# Fitting an antibody Fv to a Corynebacterium antitoxin

How do you grip a surface where a few hydrophobic side chains sit among amides, carboxylates and flexible basic residues? Burying the nonpolar patches pays off, but each polar group pulled out of water needs a new partner. That is the problem posed by this target, a ribbon-helix-helix domain antitoxin from a Corynebacterium toxin-antitoxin system.

Target sequence: MPRKSVPLRIDPAVYNAIAAWANQEMRSVNAQIEVMLRENLRKAGRLPKDTGEIPKRGRPKNPKSQT

Starting Fv: VH: EVKLVESGGGLVKPGGSLKLSCTASGIIFRMFGMSWVRQIPEKRLEWVASIFYDGGINYPDSVKGRFTISRDNVRNILYLQMSSLRSEDTALYYCARGIIPDYWGQGTLVTVSS VL: DIVMTQAAFSNPVTLGTSASISCRSTKSLVDSDGNTYLYWYLQKPGQSPQLLIYQVSNLESGVPDRFSSSGSGTDFTLRISRVEAEDVGVYYCAQLVEGPLTFGGGTKLEIK

Predicted starting complex, target first:
């Protein structure tokens, strides 16, 4: 199933906090946002059981490092 | 307030084993990658292990095959099982939040000596 | 592994003046995404390290703006304007452009 694109307009301070967190997790900002959304949906009992996997890498890996 | 509290350090003979624990509070633990970093007193920092949000795990060659990182997302505990310990593993072991550590605990001392 | 090199001591500084701490890496810290994965930590006496700066120039939340960092590729500098007594400690640079995560040997900030 193709991924849905949704343009976001959010407070710059909120964006900066998300970007900092994504950096610490070695994820793209997009992957970080999806992780956060899924966890909030799970807590609310609204995460569908058949959701696909989040792409495992938010960042390119160097050839020497296989993380 | 974020708190990371390490425990389980102590004196052990070469070839021995120890299991370190780190209890986390003040964060949604399951949403963070976690790391262990060690420090020889007043010397350099050395990364030891990381576990990602999705369960992915990385180790440096110096500990690969001897150390195992794990986590309990229900109890908010990070673990480091250390085996085949060597004198060069003597250090203060920090629990840290993130793959790039941003918040660090106080550390627990591991001494490997005859 | 990428080696991060720092001098063990900074030039001693007088309170209220500026200090600079250098860091060099054996390999470029610029990734294919255009970002530079250089980090600065401070370890105050008797404390755990704390993150000061991520990706060269971004201040961690709660870090005073008298801290700044610049550099490119393999050469980086942390600057502290108006040094205060609480800034005493050991400053580490670190990289994760590629694993393993590696730290510099630390530079001790000294006050005259």
């Amino acid at each position: 199933m193709p991924r849905k694109s949704v343009p976001l307009r959010i407070d710059p301070a909120v964006y900066n906090a998300i970007a900092a967190w994504a950096n610490q997790e070695m994820r793209s900002v997009n992957a970080q946002i999806e992780v956060m959304l899924r966890e909030n949906l799970r807590k609310a009992g609204r995460l569908p059981k058949d959701t696909g996997e989040i792409p495992k890498r938010g960042r390119p890996k160097n050839p020497k490092s296989q993380t | 307030e974020v708190k990371l509290v390490e425990s389980g350090g102590g004196l052990v003979k070469p070839g021995g084993s120890l299991k370190l624990s780190c209890t986390a509070s003040g964060i949604i633990f399951r949403m963070f990658g976690m790391s262990w970093v060690r420090q020889i007193p007043e010397k350099r920092l050395e990364w030891v292990a990381s576990i990602f949000y999705d369960g992915g795990i990385n180790y440096p060659d110096s500990v690969k095959g001897r150390f195992t990182i794990s986590r309990d997302n229900v109890r908010n505990i990070l673990y480091l099982q250390m085996s085949s310990l060597r004198s060069e593993d003597t250090a203060l072991y920090y629990c840290a939040r993130g793959i790039i550590p941003d918040y660090w605990g106080q550390g627990t001392l591991v001494t490997v000596s005859s | 592994d990428i080696v991060m090199t720092q001098a063990a001591f900074s030039n001693p500084v007088t309170l209220g003046t500026s200090a600079s701490i250098s860091c060099r890496s054996t390999k470029s810290l610029v990734d294919s995404d255009g970002n530079t994965y250089l980090y600065w930590y401070l370890q105050k006496p008797g404390q755990s390290p704390q993150l000061l700066i991520y990706q060269v120039s971004n201040l961690e939340s709660g870090v005073p703006d008298r801290f700044s960092s610049s550099g490119s590729g393999t050469d980086f500098t942390l600057r502290i304007s108006r040094v205060e007594a609480e800034d005493v400690g050991v400053y580490y640079c670190a990289q994760l452009v590629e694993g393993p995560l590696t730290f510099g040997g630390g530079t001790k900030l000294e006050i005259k």

All structures and binding effects here are computed, and none is measured. Numbering runs sequentially along each chain and follows no antibody scheme. Binder residues are labelled heavy or light; all others belong to the target.

In the starting model, heavy CDR1 covers target Trp21, heavy CDR3 pairs with the backbone of Gln24, and the light chain meets Ala20, Asn23 and Met26. Each variant is built on, and compared with, the best design so far, and only improvements carry forward.

## Heavy G33I/Y53W

Judged against the starting design, heavy G33I/Y53W is predicted to bind far more weakly. Originally, the backbone of heavy Gly33 hydrogen-bonds to Glu25, while heavy Tyr53 in CDR2 lies against Arg27, Val35 and Glu39 and hydrogen-bonds to the last. The variant cannot be placed reliably on the target. Both mutations add bulk, so crowding is plausible, but neither can be singled out.

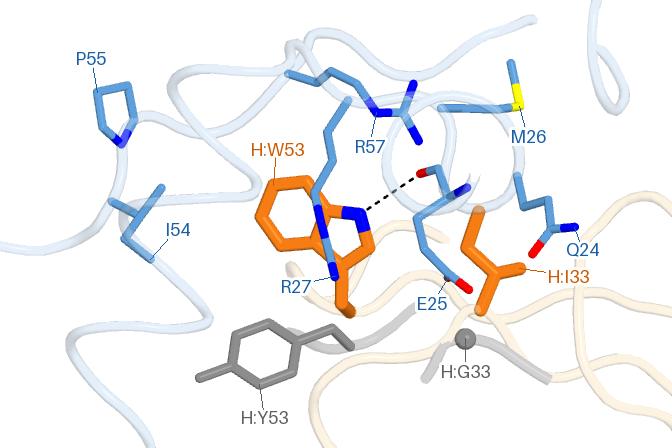
Heavy G33I/Y53W near target Glu25, Met26 and Arg27, with old side chains gray, new ones orange and target residues blue. Throughout, dashed lines are the polar contacts of just the one model drawn; the text goes by what most predictions agree on, which may be fewer bonds.

## Heavy F32L/light Y54L

Under heavy F32L/light Y54L, the interface is expected to become much weaker. Heavy Phe32 originally rests on Trp21, and light Tyr54, a framework residue, on Ala20. No dependable binding geometry emerges for the variant. Leucine keeps the hydrophobicity but lacks a flat ring, so shape may matter at either position.

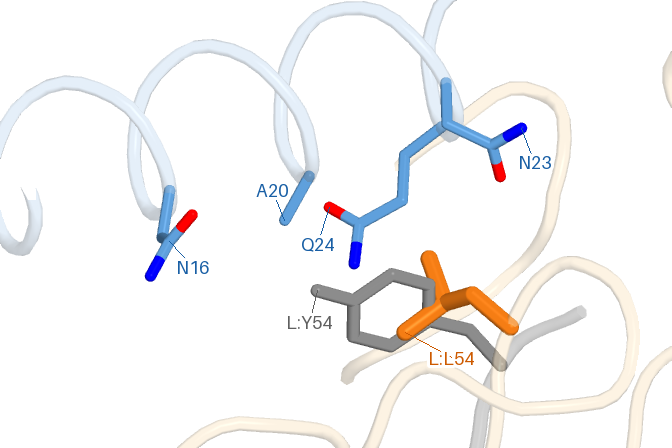
Light Y54L near target Ala20, Asn23 and Gln24.

## Heavy D102S

With heavy D102S, predicted affinity goes down. At this CDR3 position, serine touches and hydrogen-bonds to Gln24 just as aspartate does, so the local contacts do not explain the drop. Farther away, heavy Tyr53 loses its hold on Glu39, which suggests an indirect effect.

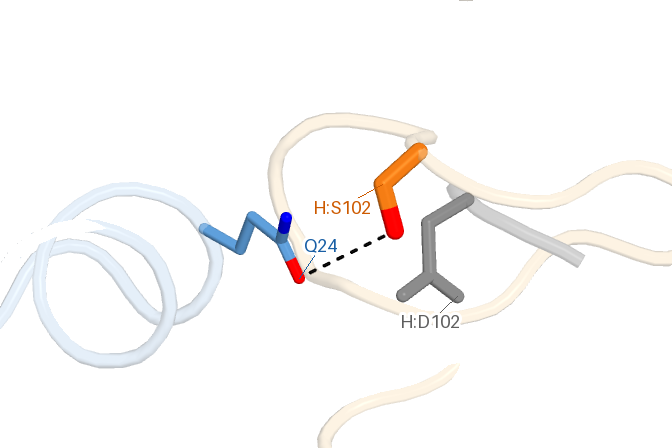
Heavy D102S beside target Gln24.

## Heavy Y53Q/light G99K

The heavy Y53Q/light G99K variant is predicted to associate about as readily as the starting design. Heavy Gln53 trades the tyrosine's packing and Glu39 hydrogen bond for a hydrogen bond to Arg27. In light CDR3, where glycine makes no lasting contact, light Lys99 lies against Pro60 and Asn62 and pairs with Lys61 backbone to backbone. Gains and losses may cancel, and neither mutation is kept.

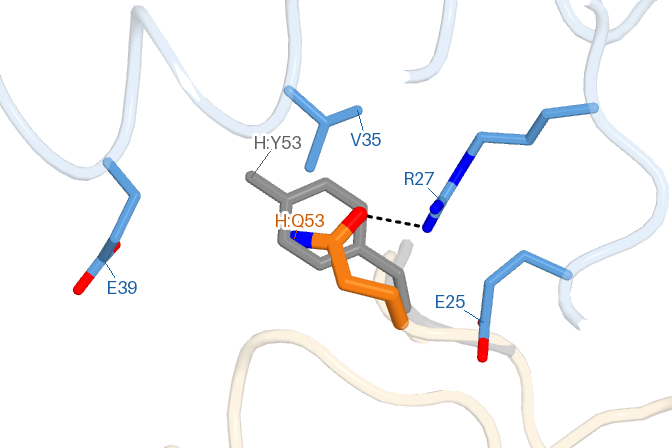
Heavy Y53Q near target Arg27, Val35 and Glu39.

## Heavy I100T/light V97Q

Compared with the starting design, heavy I100T/light V97Q gives diminished predicted binding. Heavy Thr100 keeps the backbone hydrogen bond with Gln24 but loses isoleucine's packing against Gln24 and Met26. Light Gln97 only grazes Pro60, where valine has no stable contact. Lost nonpolar cover is a likely cost, although the pair does not isolate it.

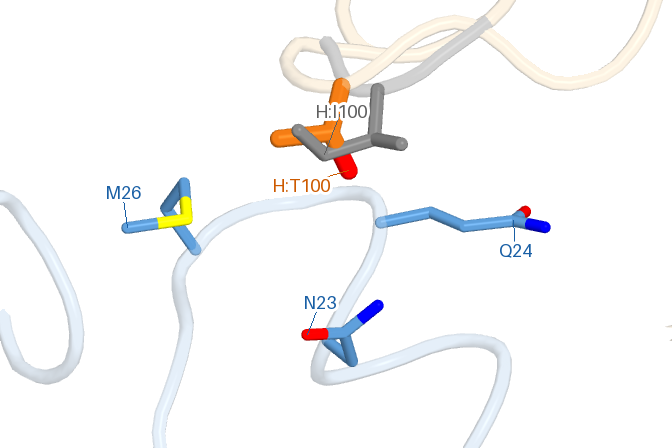
Heavy I100T near target Asn23, Gln24 and Met26.

## Light Y37N/G99W

Under light Y37N/G99W, the modelled interface becomes stronger. Unlike glycine, light Trp99 engages the target's C-terminal loop: it packs against Pro60 and Asn62, hydrogen-bonds to the Pro60 backbone and pairs its own backbone with that of Lys61. An indole suits such a spot, offering a broad face for proline and an NH donor. The CDR1 position stays marginal, with light Tyr37 brushing Asn23 and light Asn37 brushing Asn23 and Met26.

Elsewhere, heavy Ile28 reaches Glu39, and heavy Met31 gains Val35 packing and a backbone hydrogen bond to Arg27. Heavy Tyr53 lets go of Glu39, and heavy Asp102 loses its hydrogen bond to Gln24. Both mutations carry forward.

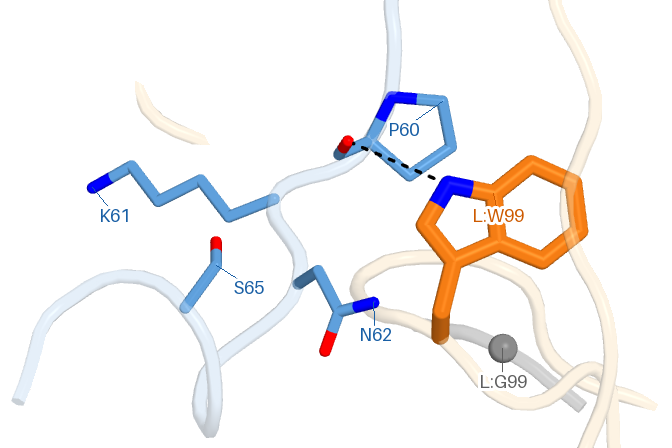
Light G99W beside target Pro60, Lys61 and Asn62.

## Heavy F32I/light Q55S

With heavy F32I/light Q55S, computed affinity falls below that of the new best design. Heavy Ile32 still touches Trp21 and adds Glu25, while light Ser55 in CDR2 keeps the hydrogen bond to Asn23 but loses glutamine's packing there. Either the missing aromatic ring or the shorter polar side chain could be responsible.

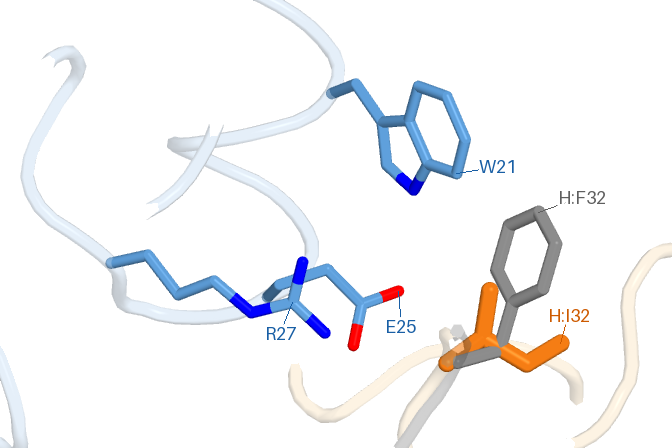
Heavy F32I near target Trp21, Glu25 and Arg27.

## Heavy G33Y/G56N

The heavy G33Y/G56N variant is predicted to associate far less readily than the best design so far, and its position on the target is uncertain. Beforehand, heavy Gly56 in CDR2 has no persistent contact, whereas heavy Gly33 hydrogen-bonds to Glu25. Both variants that enlarge heavy position 33 fare very poorly, suggesting little room there, though each carries another mutation.

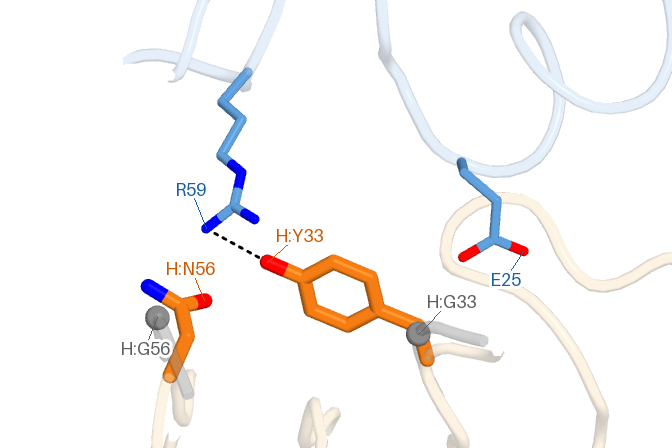
Heavy G33Y/G56N with target Glu25 and Arg59.

## Heavy F52M/N58D

Judged against the best design so far, heavy F52M/N58D is expected to reduce binding. These CDR2 contacts look unchanged: heavy Met52 meets Arg59 as phenylalanine does, and heavy residue 58 still only skims Asn62. Heavy Asp102 regains its Gln24 hydrogen bond, but those from heavy Met31 to Arg27 and light Trp99 to Pro60 disappear. Arginine's flat, charged group may also prefer an aromatic neighbor.

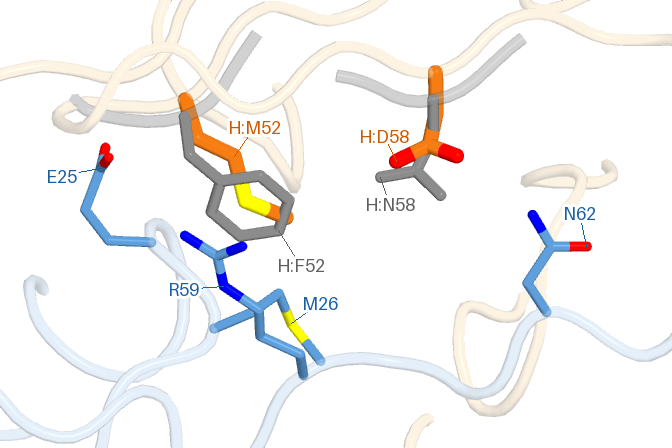
Heavy F52M/N58D near target Arg59 and Asn62.

## Heavy F32N/light W99A

Under heavy F32N/light W99A, the interface is predicted to weaken. Heavy Asn32 replaces ring packing on Trp21 with a hydrogen bond. Light Ala99 still touches Asn62 but loses Pro60 and Lys61, and neighboring light Glu98 comes away from Pro63. Aromatic surface is removed in separate parts of the site, and either loss could matter.

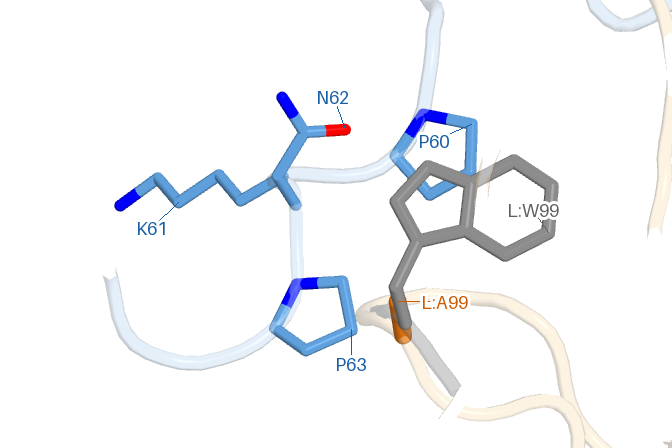
Light W99A beside target Pro60, Lys61, Asn62 and Pro63.

## Heavy M31I

With heavy M31I, predicted affinity goes up. Heavy Ile31 retains methionine's contacts with Trp21, Val35 and Glu39 and its backbone hydrogen bond to Arg27, giving up only Met36. Elsewhere, heavy Asp102 and the backbone of heavy Arg97 gain hydrogen bonds to Gln24, and light Asp1 forms a salt bridge with Lys64. The stiffer, branched side chain may seat CDR1 on this largely hydrophobic patch at less cost in flexibility. The mutation carries forward.

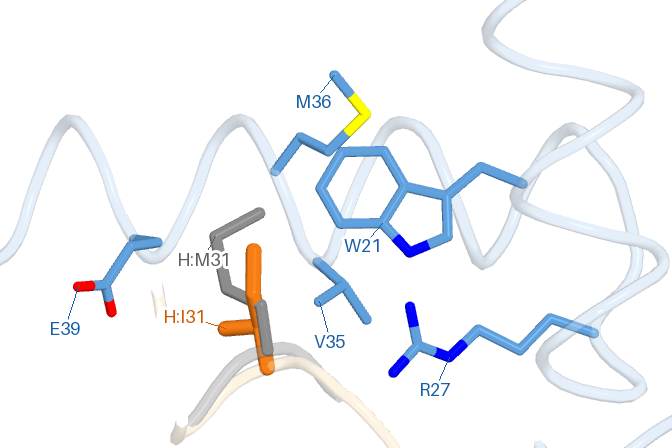
Heavy M31I among target Trp21, Arg27, Val35, Met36 and Glu39.

## Heavy F32M/light L96G

The heavy F32M/light L96G variant is modelled as associating less readily than the best design so far. Heavy Met32 stays on Trp21, but light Gly96 in CDR3 hardly reaches Met26 and Pro60, which leucine packs against. New contacts appear, including light Leu101 on Pro60, while others go, including the Lys64 salt bridge from light Asp1. The leucine may usefully bridge the target's loops, though the lost phenylalanine could also count.

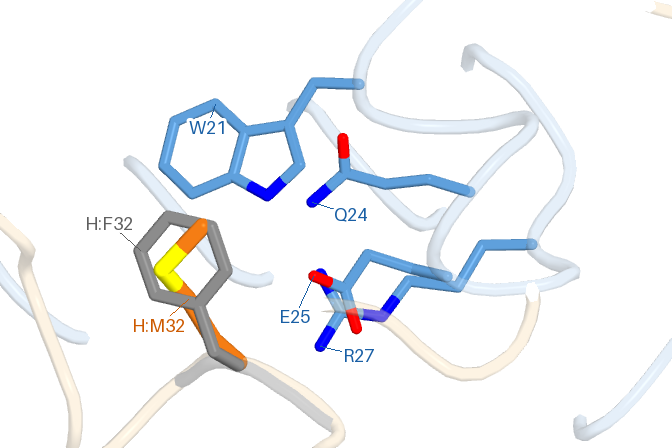
Heavy F32M near target Trp21, Gln24 and Glu25.

## Heavy F32R/light W99F

Relative to the best design so far, heavy F32R/light W99F lowers predicted binding. Heavy Arg32 keeps contact with Trp21 and adds a salt bridge to Glu25, which may not repay the cost of desolvating a charge. Light Phe99 preserves tryptophan's packing and backbone pairing but, lacking a ring NH, loses the hydrogen bond to Pro60. The effects cannot be separated here.

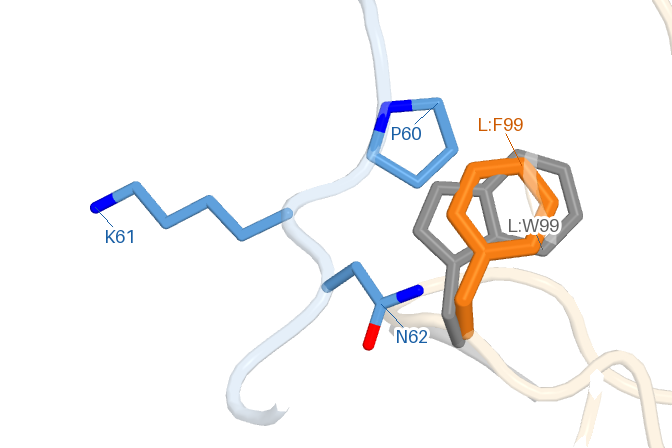
Light W99F beside target Pro60, Lys61 and Asn62.

## Heavy G98N/light Y39V

Under heavy G98N/light Y39V, the computed interface is about as strong as before. Heavy Asn98 in CDR3 packs against Gln24 and Glu25, which glycine scarcely reaches. Light Val39 in CDR1 gives up tyrosine's packing and hydrogen bond with Asn23, and heavy Arg97 and heavy Asp102 lose their bonds to Gln24. The added packing may offset these losses. Neither mutation is kept.

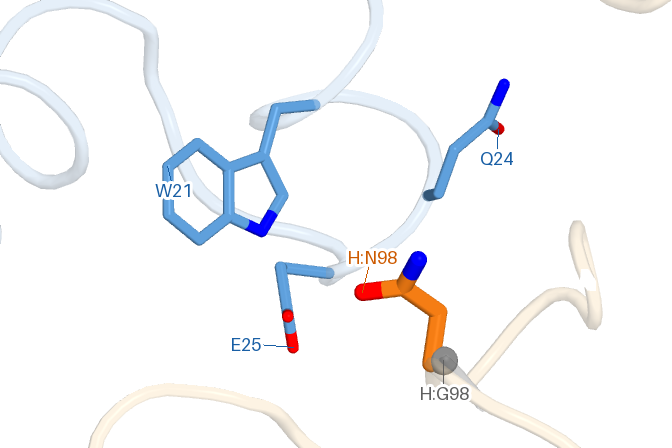
Heavy G98N near target Trp21, Gln24 and Glu25.

## Light W99G

With light W99G, expected affinity drops. Restoring glycine removes this position's hold on Pro60, Lys61 and Asn62, and polar links to Asn23, Gln24 and Lys64 vanish elsewhere. Because light Asn37 remains, this reversion isolates the tryptophan and supports its contribution to the earlier gain.

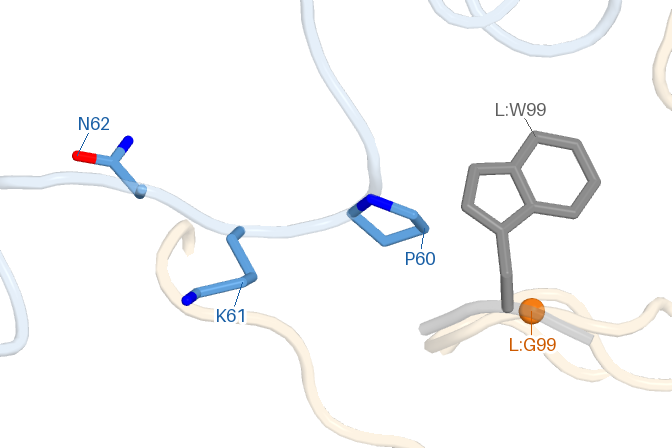
Light W99G beside target Pro60, Lys61 and Asn62.

## Light Y39D

The light Y39D variant is predicted to associate less readily than the best design so far. Tyrosine packs against Asn23 and hydrogen-bonds to it, whereas the shorter aspartate finds no stable partner. Valine loses the same contacts without a net penalty, so either heavy G98N compensates in that variant or the negative charge brings its own cost here.

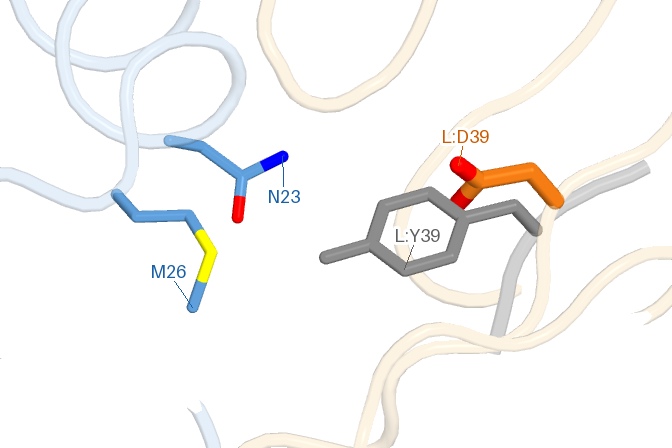
Light Y39D near target Asn23 and Met26.

## Heavy F52Y/Y53H

Judged against the best design so far, heavy F52Y/Y53H is predicted to improve binding. Heavy Tyr52 keeps an aromatic ring against Arg59. Heavy His53 exchanges tyrosine's Val35 contact for packing and a hydrogen bond with Arg27, plausibly because a neutral imidazole supplies both a flat face and an acceptor. Light Leu51 now touches Gln24, while heavy Arg97 and heavy Asp102 lose their hydrogen bonds to it. Both mutations are kept, with their separate contributions unknown.

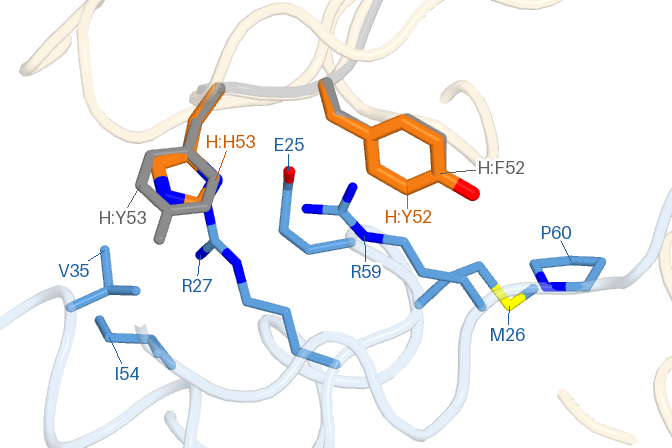
Heavy F52Y/Y53H near target Arg27, Val35 and Arg59.

## What this target wants from a binder

The best design overall combines heavy M31I/F52Y/Y53H with light Y37N/G99W, and its predicted binding is far better than that of the start.

Final Fv: VH: EVKLVESGGGLVKPGGSLKLSCTASGIIFRIFGMSWVRQIPEKRLEWVASIYHDGGINYPDSVKGRFTISRDNVRNILYLQMSSLRSEDTALYYCARGIIPDYWGQGTLVTVSS VL: DIVMTQAAFSNPVTLGTSASISCRSTKSLVDSDGNTNLYWYLQKPGQSPQLLIYQVSNLESGVPDRFSSSGSGTDFTLRISRVEAEDVGVYYCAQLVEWPLTFGGGTKLEIK

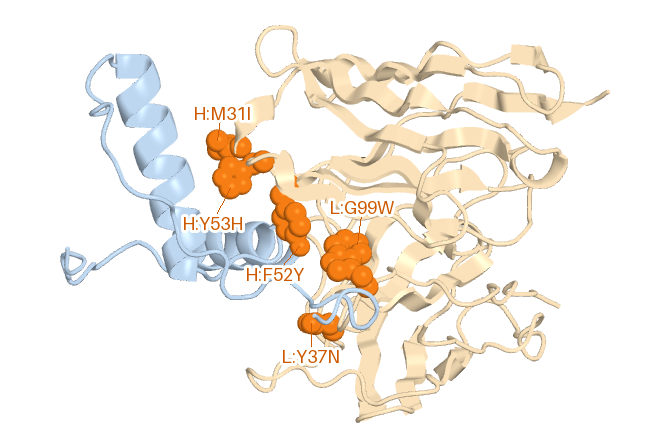
The whole final complex, with the target pale blue, the binder pale orange and side chains that differ from the start as orange spheres.

The predictions favor isoleucine at heavy 31 against Trp21 and Val35, and tryptophan at light 99 along Pro60 to Asn62. Single mutations support both choices, as they support tyrosine over aspartate at light 39, facing Asn23, and aspartate over serine at heavy 102, beside Gln24.

With less certainty, because the evidence comes from pairs, they favor phenylalanine at heavy 32 on Trp21, an aromatic ring at heavy 52 on Arg59, and histidine at heavy 53 on Arg27. The same goes for keeping heavy Ile100 and light Leu96 around Met26. The final model also retains heavy CDR3's backbone pairing with Gln24, and meets the target's basic loop with acids: heavy Asp54 at Arg59, and heavy Asp61 and light Asp1 at Lys64.

The predictions argue against adding bulk at heavy Gly33, whose backbone binds Glu25, and generally against trading well-packed side chains for small or polar ones. An extra hydrogen bond or salt bridge does not by itself assure better predicted binding.